# Substitutions in a minibinder against CysA

The target was CysA, the sulfate and thiosulfate import ATP-binding protein from Pseudomonadota.

Target sequence: MSKIELESVTKRYGSVVAANAISAVFEESSLTCLLGPSGCGKTTLLRIIAGLETPDAGRVLFDGEDVTHLSVGRRDIGMVFQYPVVYRGLTIYENLELPLMQGGGGKLSAQERRERIDQLLSILNLTSKANRVVDGLDNESRQKTAVGRAVVRRPKVVIFDEPVTNVAVDAKIEIQRGIKQLSQEIGQTILYVTHDQTEAMTLADKIILLQSGNIVESANPVDVYNNPESAFGGYFLGSPGMNFIDAAVKRMEHDASARVECSVLSEPLWIRAGDSDSWIDDGAVRVGIRPEEIRIVEPATPGAIQGQVKAAALTGGGRWFLDCVTAAGDEFKMLSSADYDLSEPDKENWFLFDKSVVRLYSETGHRVGFETLHQE

Starting binder sequence: MTKEEKEKAEDELYNKIDAVKYSDVDKFTDEEFDEATRQIEEAIKKVESKWWKRLARNVLNDIRERFDARNQ

This is the structural model for those sequences.
Amino acid sequence: MSKIELESVTKRYGSVVAANAISAVFEESSLTCLLGPSGCGKTTLLRIIAGLETPDAGRVLFDGEDVTHLSVGRRDIGMVFQYPVVYRGLTIYENLELPLMQGGGGKLSAQERRERIDQLLSILNLTSKANRVVDGLDNESRQKTAVGRAVVRRPKVVIFDEPVTNVAVDAKIEIQRGIKQLSQEIGQTILYVTHDQTEAMTLADKIILLQSGNIVESANPVDVYNNPESAFGGYFLGSPGMNFIDAAVKRMEHDASARVECSVLSEPLWIRAGDSDSWIDDGAVRVGIRPEEIRIVEPATPGAIQGQVKAAALTGGGRWFLDCVTAAGDEFKMLSSADYDLSEPDKENWFLFDKSVVRLYSETGHRVGFETLHQE
Amino acid sequence: MTKEEKEKAEDELYNKIDAVKYSDVDKFTDEEFDEATRQIEEAIKKVESKWWKRLARNVLNDIRERFDARNQ
């Protein structure tokens, strides 16, 4: 298993910069998700790491060794694509065995090959089907076979390129469980490339979020979700993502405090910089708050803001995602309580935005650090 | 052929067919596709095993289908 590093990797296609001096670390024996929307550069980075593309600048290192110009066959990698890459006419077992018989894997004893294959069949829940020819199997079983085929040689890294996009929802969970076990039980270094934030949140030890050829988030899932460094990260992680509501900052002249005014806050939020450094300017910012951090409350509740629920959509968990608007016209989404009653559309509601978890983002979408004042 | 020569020929064939599975065949030019196909065909000729020849032919059919789909 290997540690993978990118050092200032750049790749251009005409006027499009698919990777803009990207530096990143994919830790040994961990699962790192490369996340982003279509066209963000994740496929380009995947191909550069695999040796299918040459970067225009920068280096690719496996365990500190520069592999940038090594061919695919010299990098000792496994690949799993969106469609199952399996050898038709062979059983599941034969598909897993073939890499071990050829290309340097032929040094294992027959017993060692059997043990390795049986372990993978168990992790992937394929043991009962091992002697079935892959041609007659469903897409889930063929994709699990492709996963096993990619891992059986214990390569330096296995790269998954959107491996569950064409898989039914119930099968996604099973395949993802199997992939996570490969990282945890075998210690396989895994690079998981996806556009689906739910997959990243479920699987990753570390999320690297790309936008337009740049890294905008690089942290464990909990940190990226709770405290994204970027507005884009807040928007992209979560279903629905973080709400961003226009606000204004006014710095006080004679101390290090500032006042944040926002229509979703009944009274201004008072903040300061932690140090003497000037970190916030007067002007426009946005308040970031997640749907689950907003509550419908009684009208007399201190801090509550008047508005309306415009629409509702039932979640898979028996709660409602509500499309809401304040009396001031600001739109936001929230997650209802379990006992929310959708009996009167257009009725007035009272919303409480939790000041203790509010985040601030600059006009350029960067998180603004602050400490809250005026709490007794 | 010696055992070692048979194994070398089979390894060479396997490496060529497996390499196209890592390739974006649908993005190949006609010349790139023809060259990849030619190299696999030449490797097939060096192999005595009917089983290996059949496996390699299946791969050739699969990549032909992928390549042809890009022209529709």

All structures and binding effects described here were inferred by computation, not observed in experiments.

## Trial 1: D18E

The substitution D18E, in binder helix 1, was predicted to strengthen binding over the starting design. Asp18 had formed a salt bridge with target Arg149 and a hydrogen bond to target Tyr87. Glu18 kept both and also packed against Tyr87, so its extra methylene probably added contact without sacrificing the charge pairing. Binder Asp11 also gained a hydrogen bond to the backbone of target Gly103. This variant became the reference, the best design so far and the basis for further substitutions and comparisons.

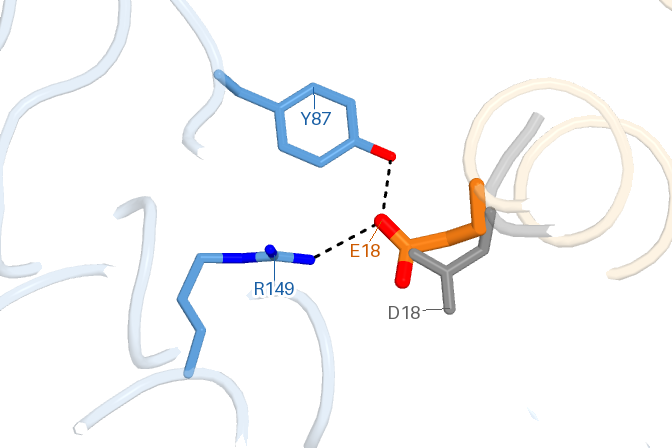
D18E, with the old side chain in gray, the new one in orange, and target Tyr87 and Arg149 in blue. Only one of the repeated predictions is pictured each time, with dashes for its possible hydrogen bonds; the description keeps to bonds found in a majority of the models.

## Trial 2: E65Q

E65Q, in helix 3, was predicted to be tolerated, with binding about the same. Glu65 had only grazed target Arg88, and Gln65 made no lasting contact, which suggests that this charge had contributed little. The reference kept Glu65.

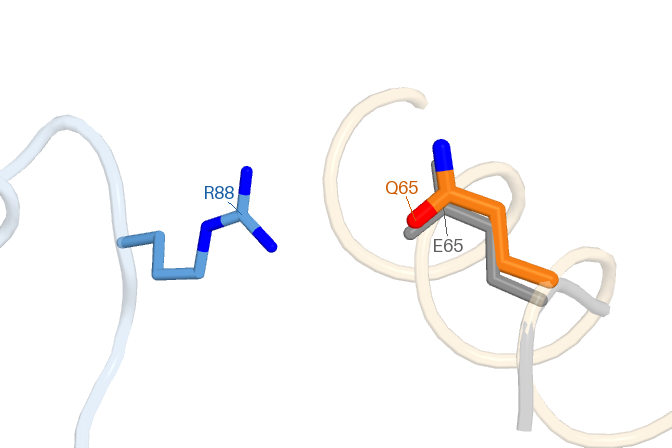
E65Q near target Arg88.

## Trial 3: Y14S and I17K

With Y14S and I17K together in helix 1, the modelled interaction got far weaker. Binder Tyr14 had rested against target Leu98 and Gln102, and binder Ile17 against target Tyr87. The variant could not be placed reliably on the target, so its contacts were unknown. Serine removed a broad aromatic surface and lysine brought charge to a hydrophobic contact; either could have been responsible. Neither was kept.

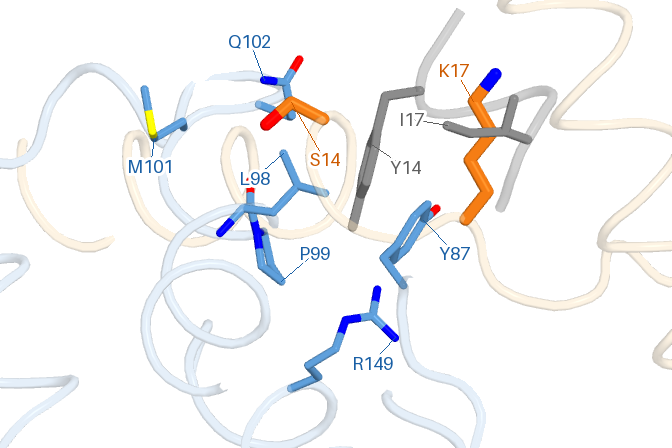
Y14S and I17K laid onto the reference pose, near target residues including Tyr87, Leu98 and Gln102.

## Trial 4: Y14E and W52M

Pairing Y14E in helix 1 with W52M in helix 3 was predicted to be severely damaging. In the reference, both aromatic side chains lay against target Leu98 and Gln102, while the variant yielded no trustworthy bound structure. A charged glutamate and a slimmer methionine probably covered this patch poorly, though their effects could not be separated. The reference stood.

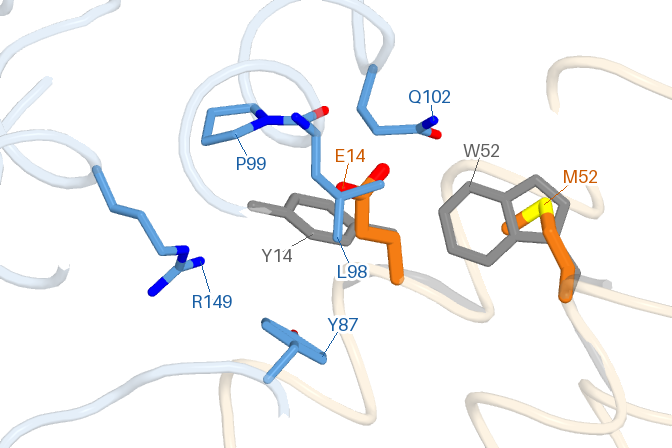
Y14E and W52M superimposed on the reference pose, with target Leu98, Pro99 and Gln102 among the residues drawn.

## Trial 5: K21R and D24T

The variant carrying K21R in helix 1 and D24T in the following loop was predicted to bind worse. Lys21 had packed against target Val85 and Tyr87 and hydrogen-bonded to the backbone of target Val86. Arg21 kept the packing and bonded to the Val85 backbone instead, but its positive charge sat close to target Arg149, a plausible source of repulsion. Binder residue 24 only brushed target Arg47, whether aspartate or threonine. Both substitutions were dropped.

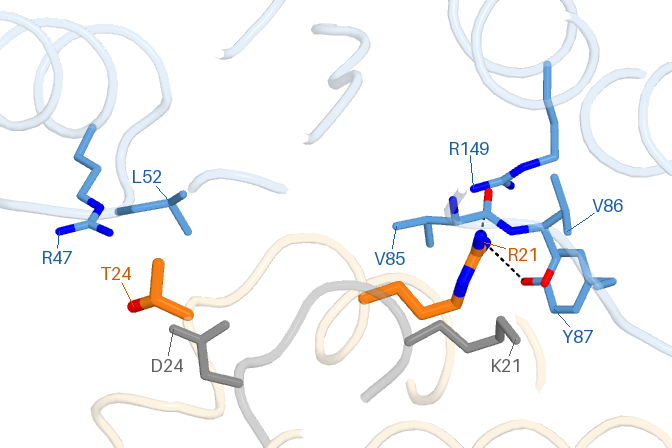
K21R and D24T, with target residues including Arg47, Val85, Tyr87 and Arg149.

## Trial 6: D11N and K21R

D11N and K21R, both in helix 1, were together predicted to weaken binding. Asn11 preserved the hydrogen bond to the backbone of target Gly103 but lost packing against target Gln102. Arg21 bonded to the backbones of target Val85 and Val86, yet again lay near target Arg149. Its presence in both this trial and the previous one suggests that repulsion outweighed the added contacts, although K21R was never tested alone. The reference was unchanged.

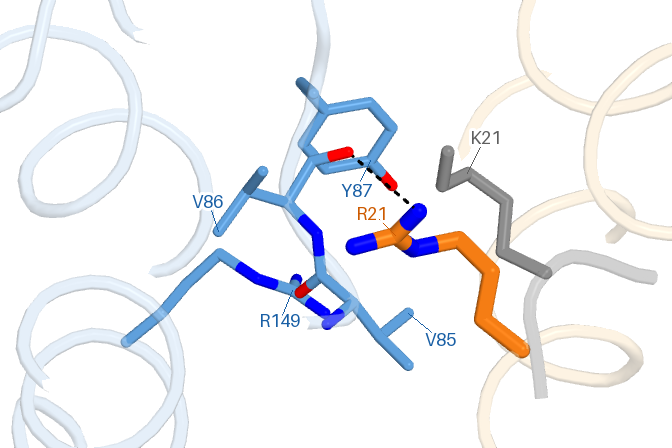
K21R beside target Val85, Val86, Tyr87 and Arg149.

## Trial 7: K21L

K21L was predicted to be advantageous. Leu21 packed against target Tyr87, giving up the lysine's contacts with target Val85 and Val86. Elsewhere, binder Asn58 gained a hydrogen bond to the backbone of target Arg88, while binder Asp11 lost its bond to target Gly103. A neutral, hydrophobic side chain may have suited a site flanked by an aromatic ring and the positive charge of target Arg149. Leu21 joined Glu18 in the new reference.

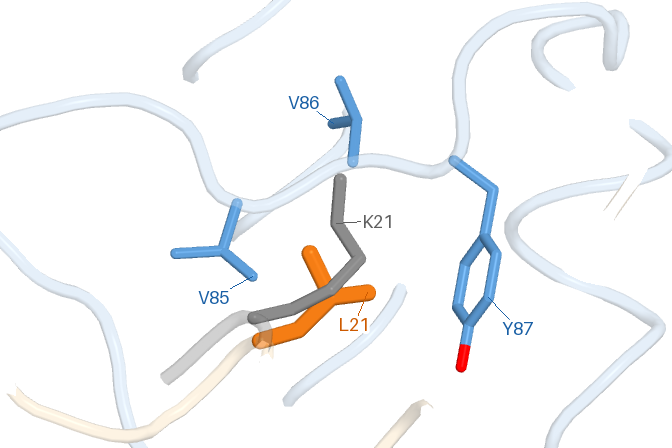
K21L beside target Val85, Val86 and Tyr87.

## Trial 8: D11Q

D11Q left the modelled interaction essentially unchanged. In this reference, Asp11 had only skimmed target Gln102 and Gly103. The longer Gln11 packed against Gln102 and hydrogen-bonded to its backbone, but these additions brought no evident benefit. Asp11 was retained.

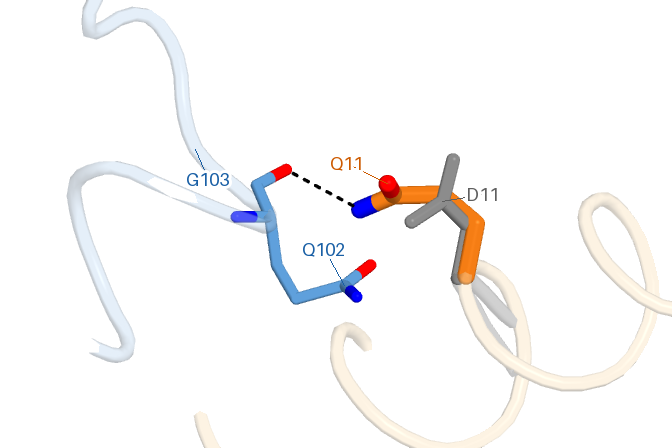
D11Q next to target Gln102 and Gly103.

## Trial 9: V20T and N61E

The modelled interaction got stronger with V20T in helix 1 and N61E in helix 3. Binder residue 20 had no persistent target contact before or after. Asn61 had none either, but Glu61 formed a salt bridge with target Arg88, which already paired with binder Asp62.

That bridge was the most direct explanation, though neither substitution was isolated and other contacts shifted. For example, binder Asp11 regained its bond to target Gly103, and binder Asp24 replaced binder Tyr22 against target Phe81. Both substitutions were carried into the reference.

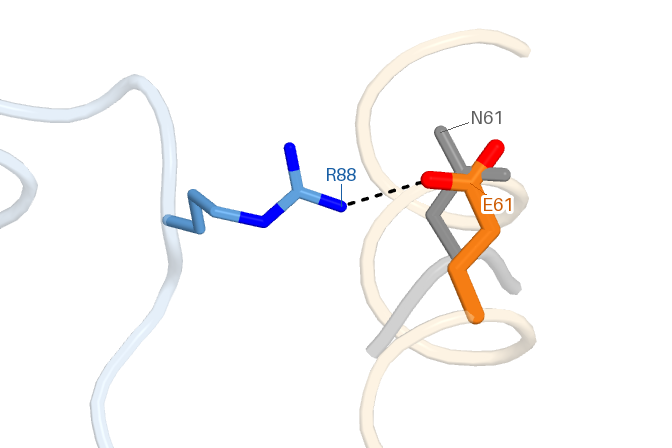
N61E with target Arg88.

## Trial 10: D62E

Lengthening a helix 3 side chain through D62E was predicted to weaken binding. Glu62 kept the salt bridge to target Arg88 and added packing against it, and binder Glu65 also paired with that arginine. Farther away, binder Tyr22 lost contact with target Gly78, as did binder Asp24 with target Phe81. The extra length may have nudged the binder, trading local gains for distant losses. Asp62 stayed.

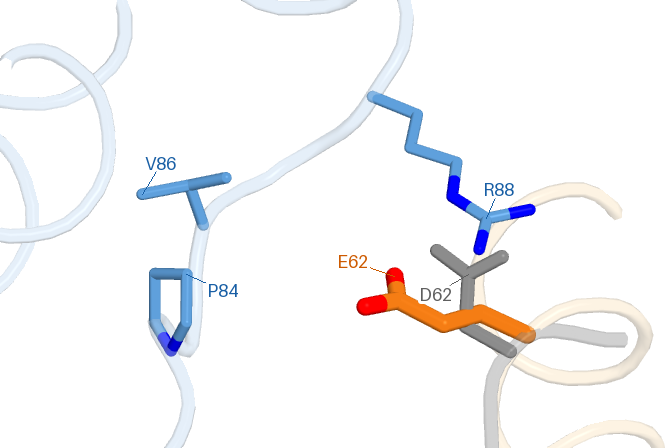
D62E near target Pro84, Val86 and Arg88.

## Trial 11: L55W

The helix 3 variant L55W was predicted to bind far worse. Leu55 had nestled against target Tyr87 and Leu90, and with tryptophan no dependable binding arrangement emerged. Since both side chains are hydrophobic, the likely problem was fitting a bulky indole into a space suited to leucine. The substitution was discarded.

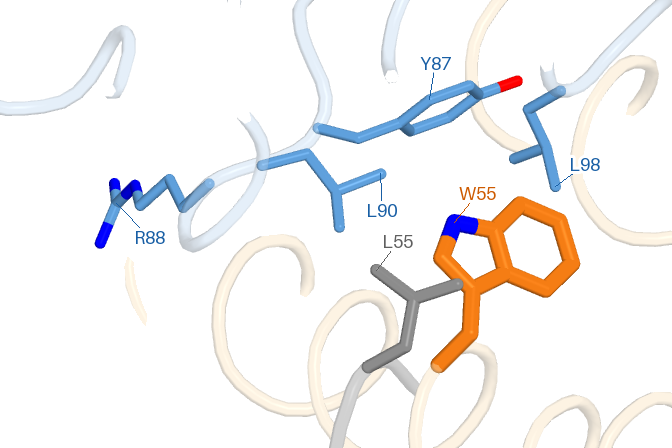
L55W laid onto the reference pose, with target Tyr87, Arg88, Leu90 and Leu98.

## Trial 12: Y14W and L21I

Combining Y14W and L21I in helix 1 was predicted to weaken binding greatly. Trp14 kept the tyrosine's contacts with target Leu98 and Gln102, reached target Tyr87 and Pro99, and left target Gly103, to which binder Asp11 also lost its hydrogen bond. Ile21 touched target Val85 and Tyr87, as Leu21 did in this reference. These contacts did not explain so large an effect; either the bigger ring or isoleucine's branching near the backbone may have strained the fit. Neither substitution was adopted.

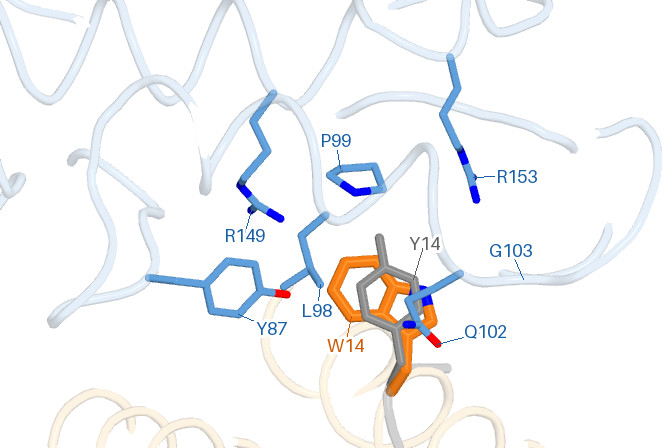
Y14W among target residues including Tyr87, Leu98, Pro99, Gln102 and Gly103.

## Trial 13: D11E and W51Y

D11E in helix 1 and W51Y in helix 3 were predicted to be tolerated as a pair, without clear gain or loss. Glu11 lay against target Gly103 instead of hydrogen-bonding to it. Tyr51 covered target Leu90 as Trp51 had, suggesting that a smaller aromatic ring could serve there. The reference remained as it was.

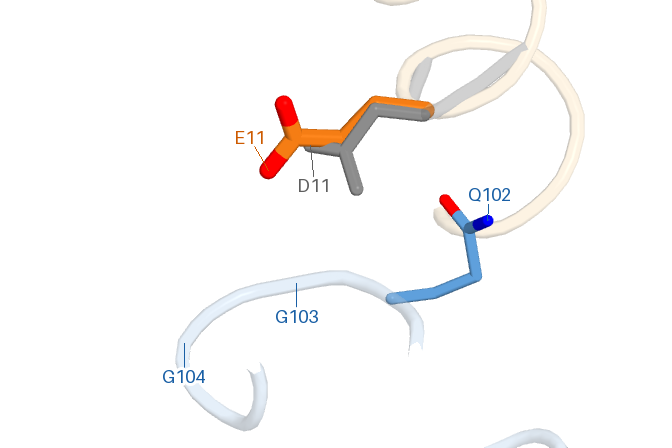
D11E beside target Gln102, Gly103 and Gly104.

## Trial 14: E18K

The charge reversal E18K was predicted to be highly damaging. Glu18 had made a salt bridge with target Arg149 and a hydrogen bond to target Tyr87. No reliable complex was obtained with lysine, which presumably turned attraction to Arg149 into repulsion. Glu18 was kept.

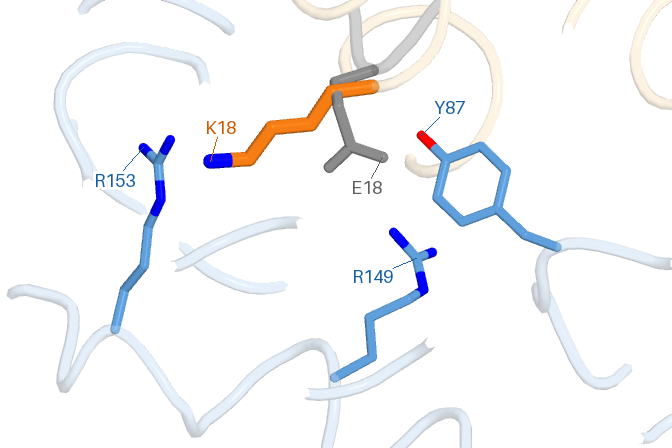
E18K superimposed on the reference pose, near target Tyr87, Arg149 and Arg153.

## Trial 15: D26L

With D26L, in the loop after helix 1, the design was predicted to bind about as well as the reference. Aspartate and leucine both leaned against target Tyr83, so this contact seemed insensitive to charge. Shifts elsewhere, including a salt bridge from binder Glu65 to target Arg88, brought no net advantage. Leu26 was not carried forward.

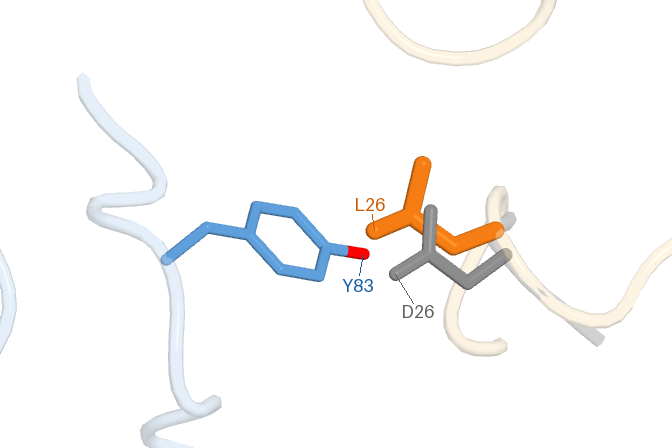
D26L next to target Tyr83.

## Trial 16: E18D and W51F

The modelled interaction got weaker when E18D was combined with W51F. Asp18 retained the links to target Tyr87 and Arg149, and Phe51 still met target Leu90. However, binder Tyr22 and Asp24 lost their packing against target Gly78 and Phe81, respectively. The result agreed with the preference for glutamate in trial 1, although Phe51 may also have contributed. Both substitutions were set aside.

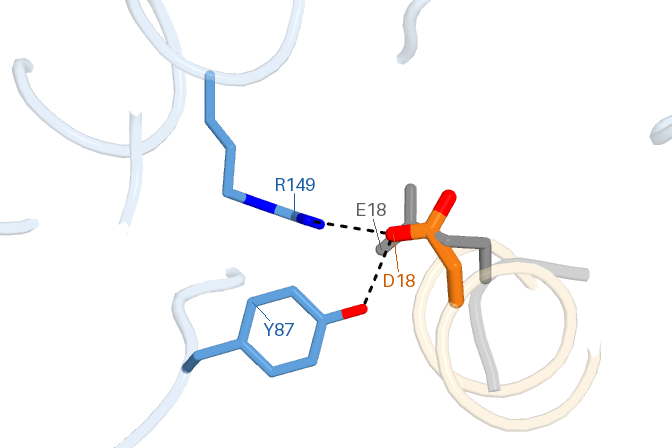
E18D with target Tyr87 and Arg149.

## The final design: D18E, V20T, K21L and N61E

The best design overall was the reference established in trial 9. It was predicted to bind far better than the starting design, and its interface was modelled with confidence.

Final binder sequence: MTKEEKEKAEDELYNKIEATLYSDVDKFTDEEFDEATRQIEEAIKKVESKWWKRLARNVLEDIRERFDARNQ

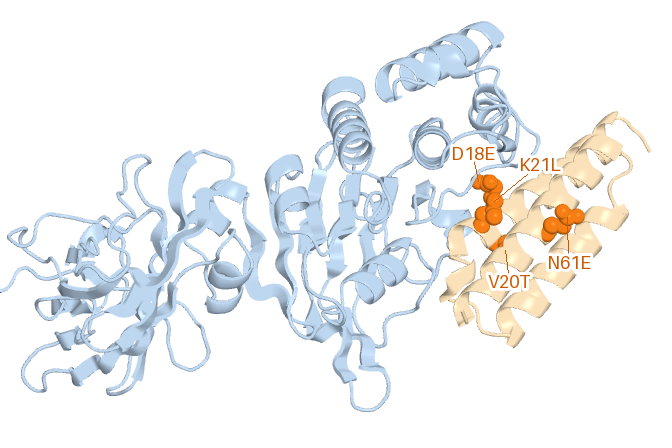
The whole final complex, with the target in pale blue, the binder in pale orange, and the side chains changed by D18E, V20T, K21L and N61E as orange spheres.

## What CysA wants from a binder

The predictions favored moderately sized hydrophobic side chains around target Tyr87, supplied by binder Ile17, Leu21, Leu55 and Val59. Beside them, aromatic binder residues Tyr14 and Trp52 covered target Leu98 and Gln102, while tryptophan or tyrosine at position 51 covered target Leu90.

They also favored acidic side chains facing the target's arginines: binder Glu18 at Arg149, and binder Asp62 and probably Glu61 at Arg88. Length mattered as well as charge, with glutamate preferred at 18 and aspartate at 62. Binder positions 11, 26 and 65 appeared more permissive.

The substitutions to avoid, according to the predictions, were lysine at 18, tryptophan at 55 and probably arginine at 21. Every variant that replaced Tyr14 was also predicted to bind far worse, although each carried a second substitution. Extra contacts alone were a poor guide, since several variants gained them without any computed improvement in binding.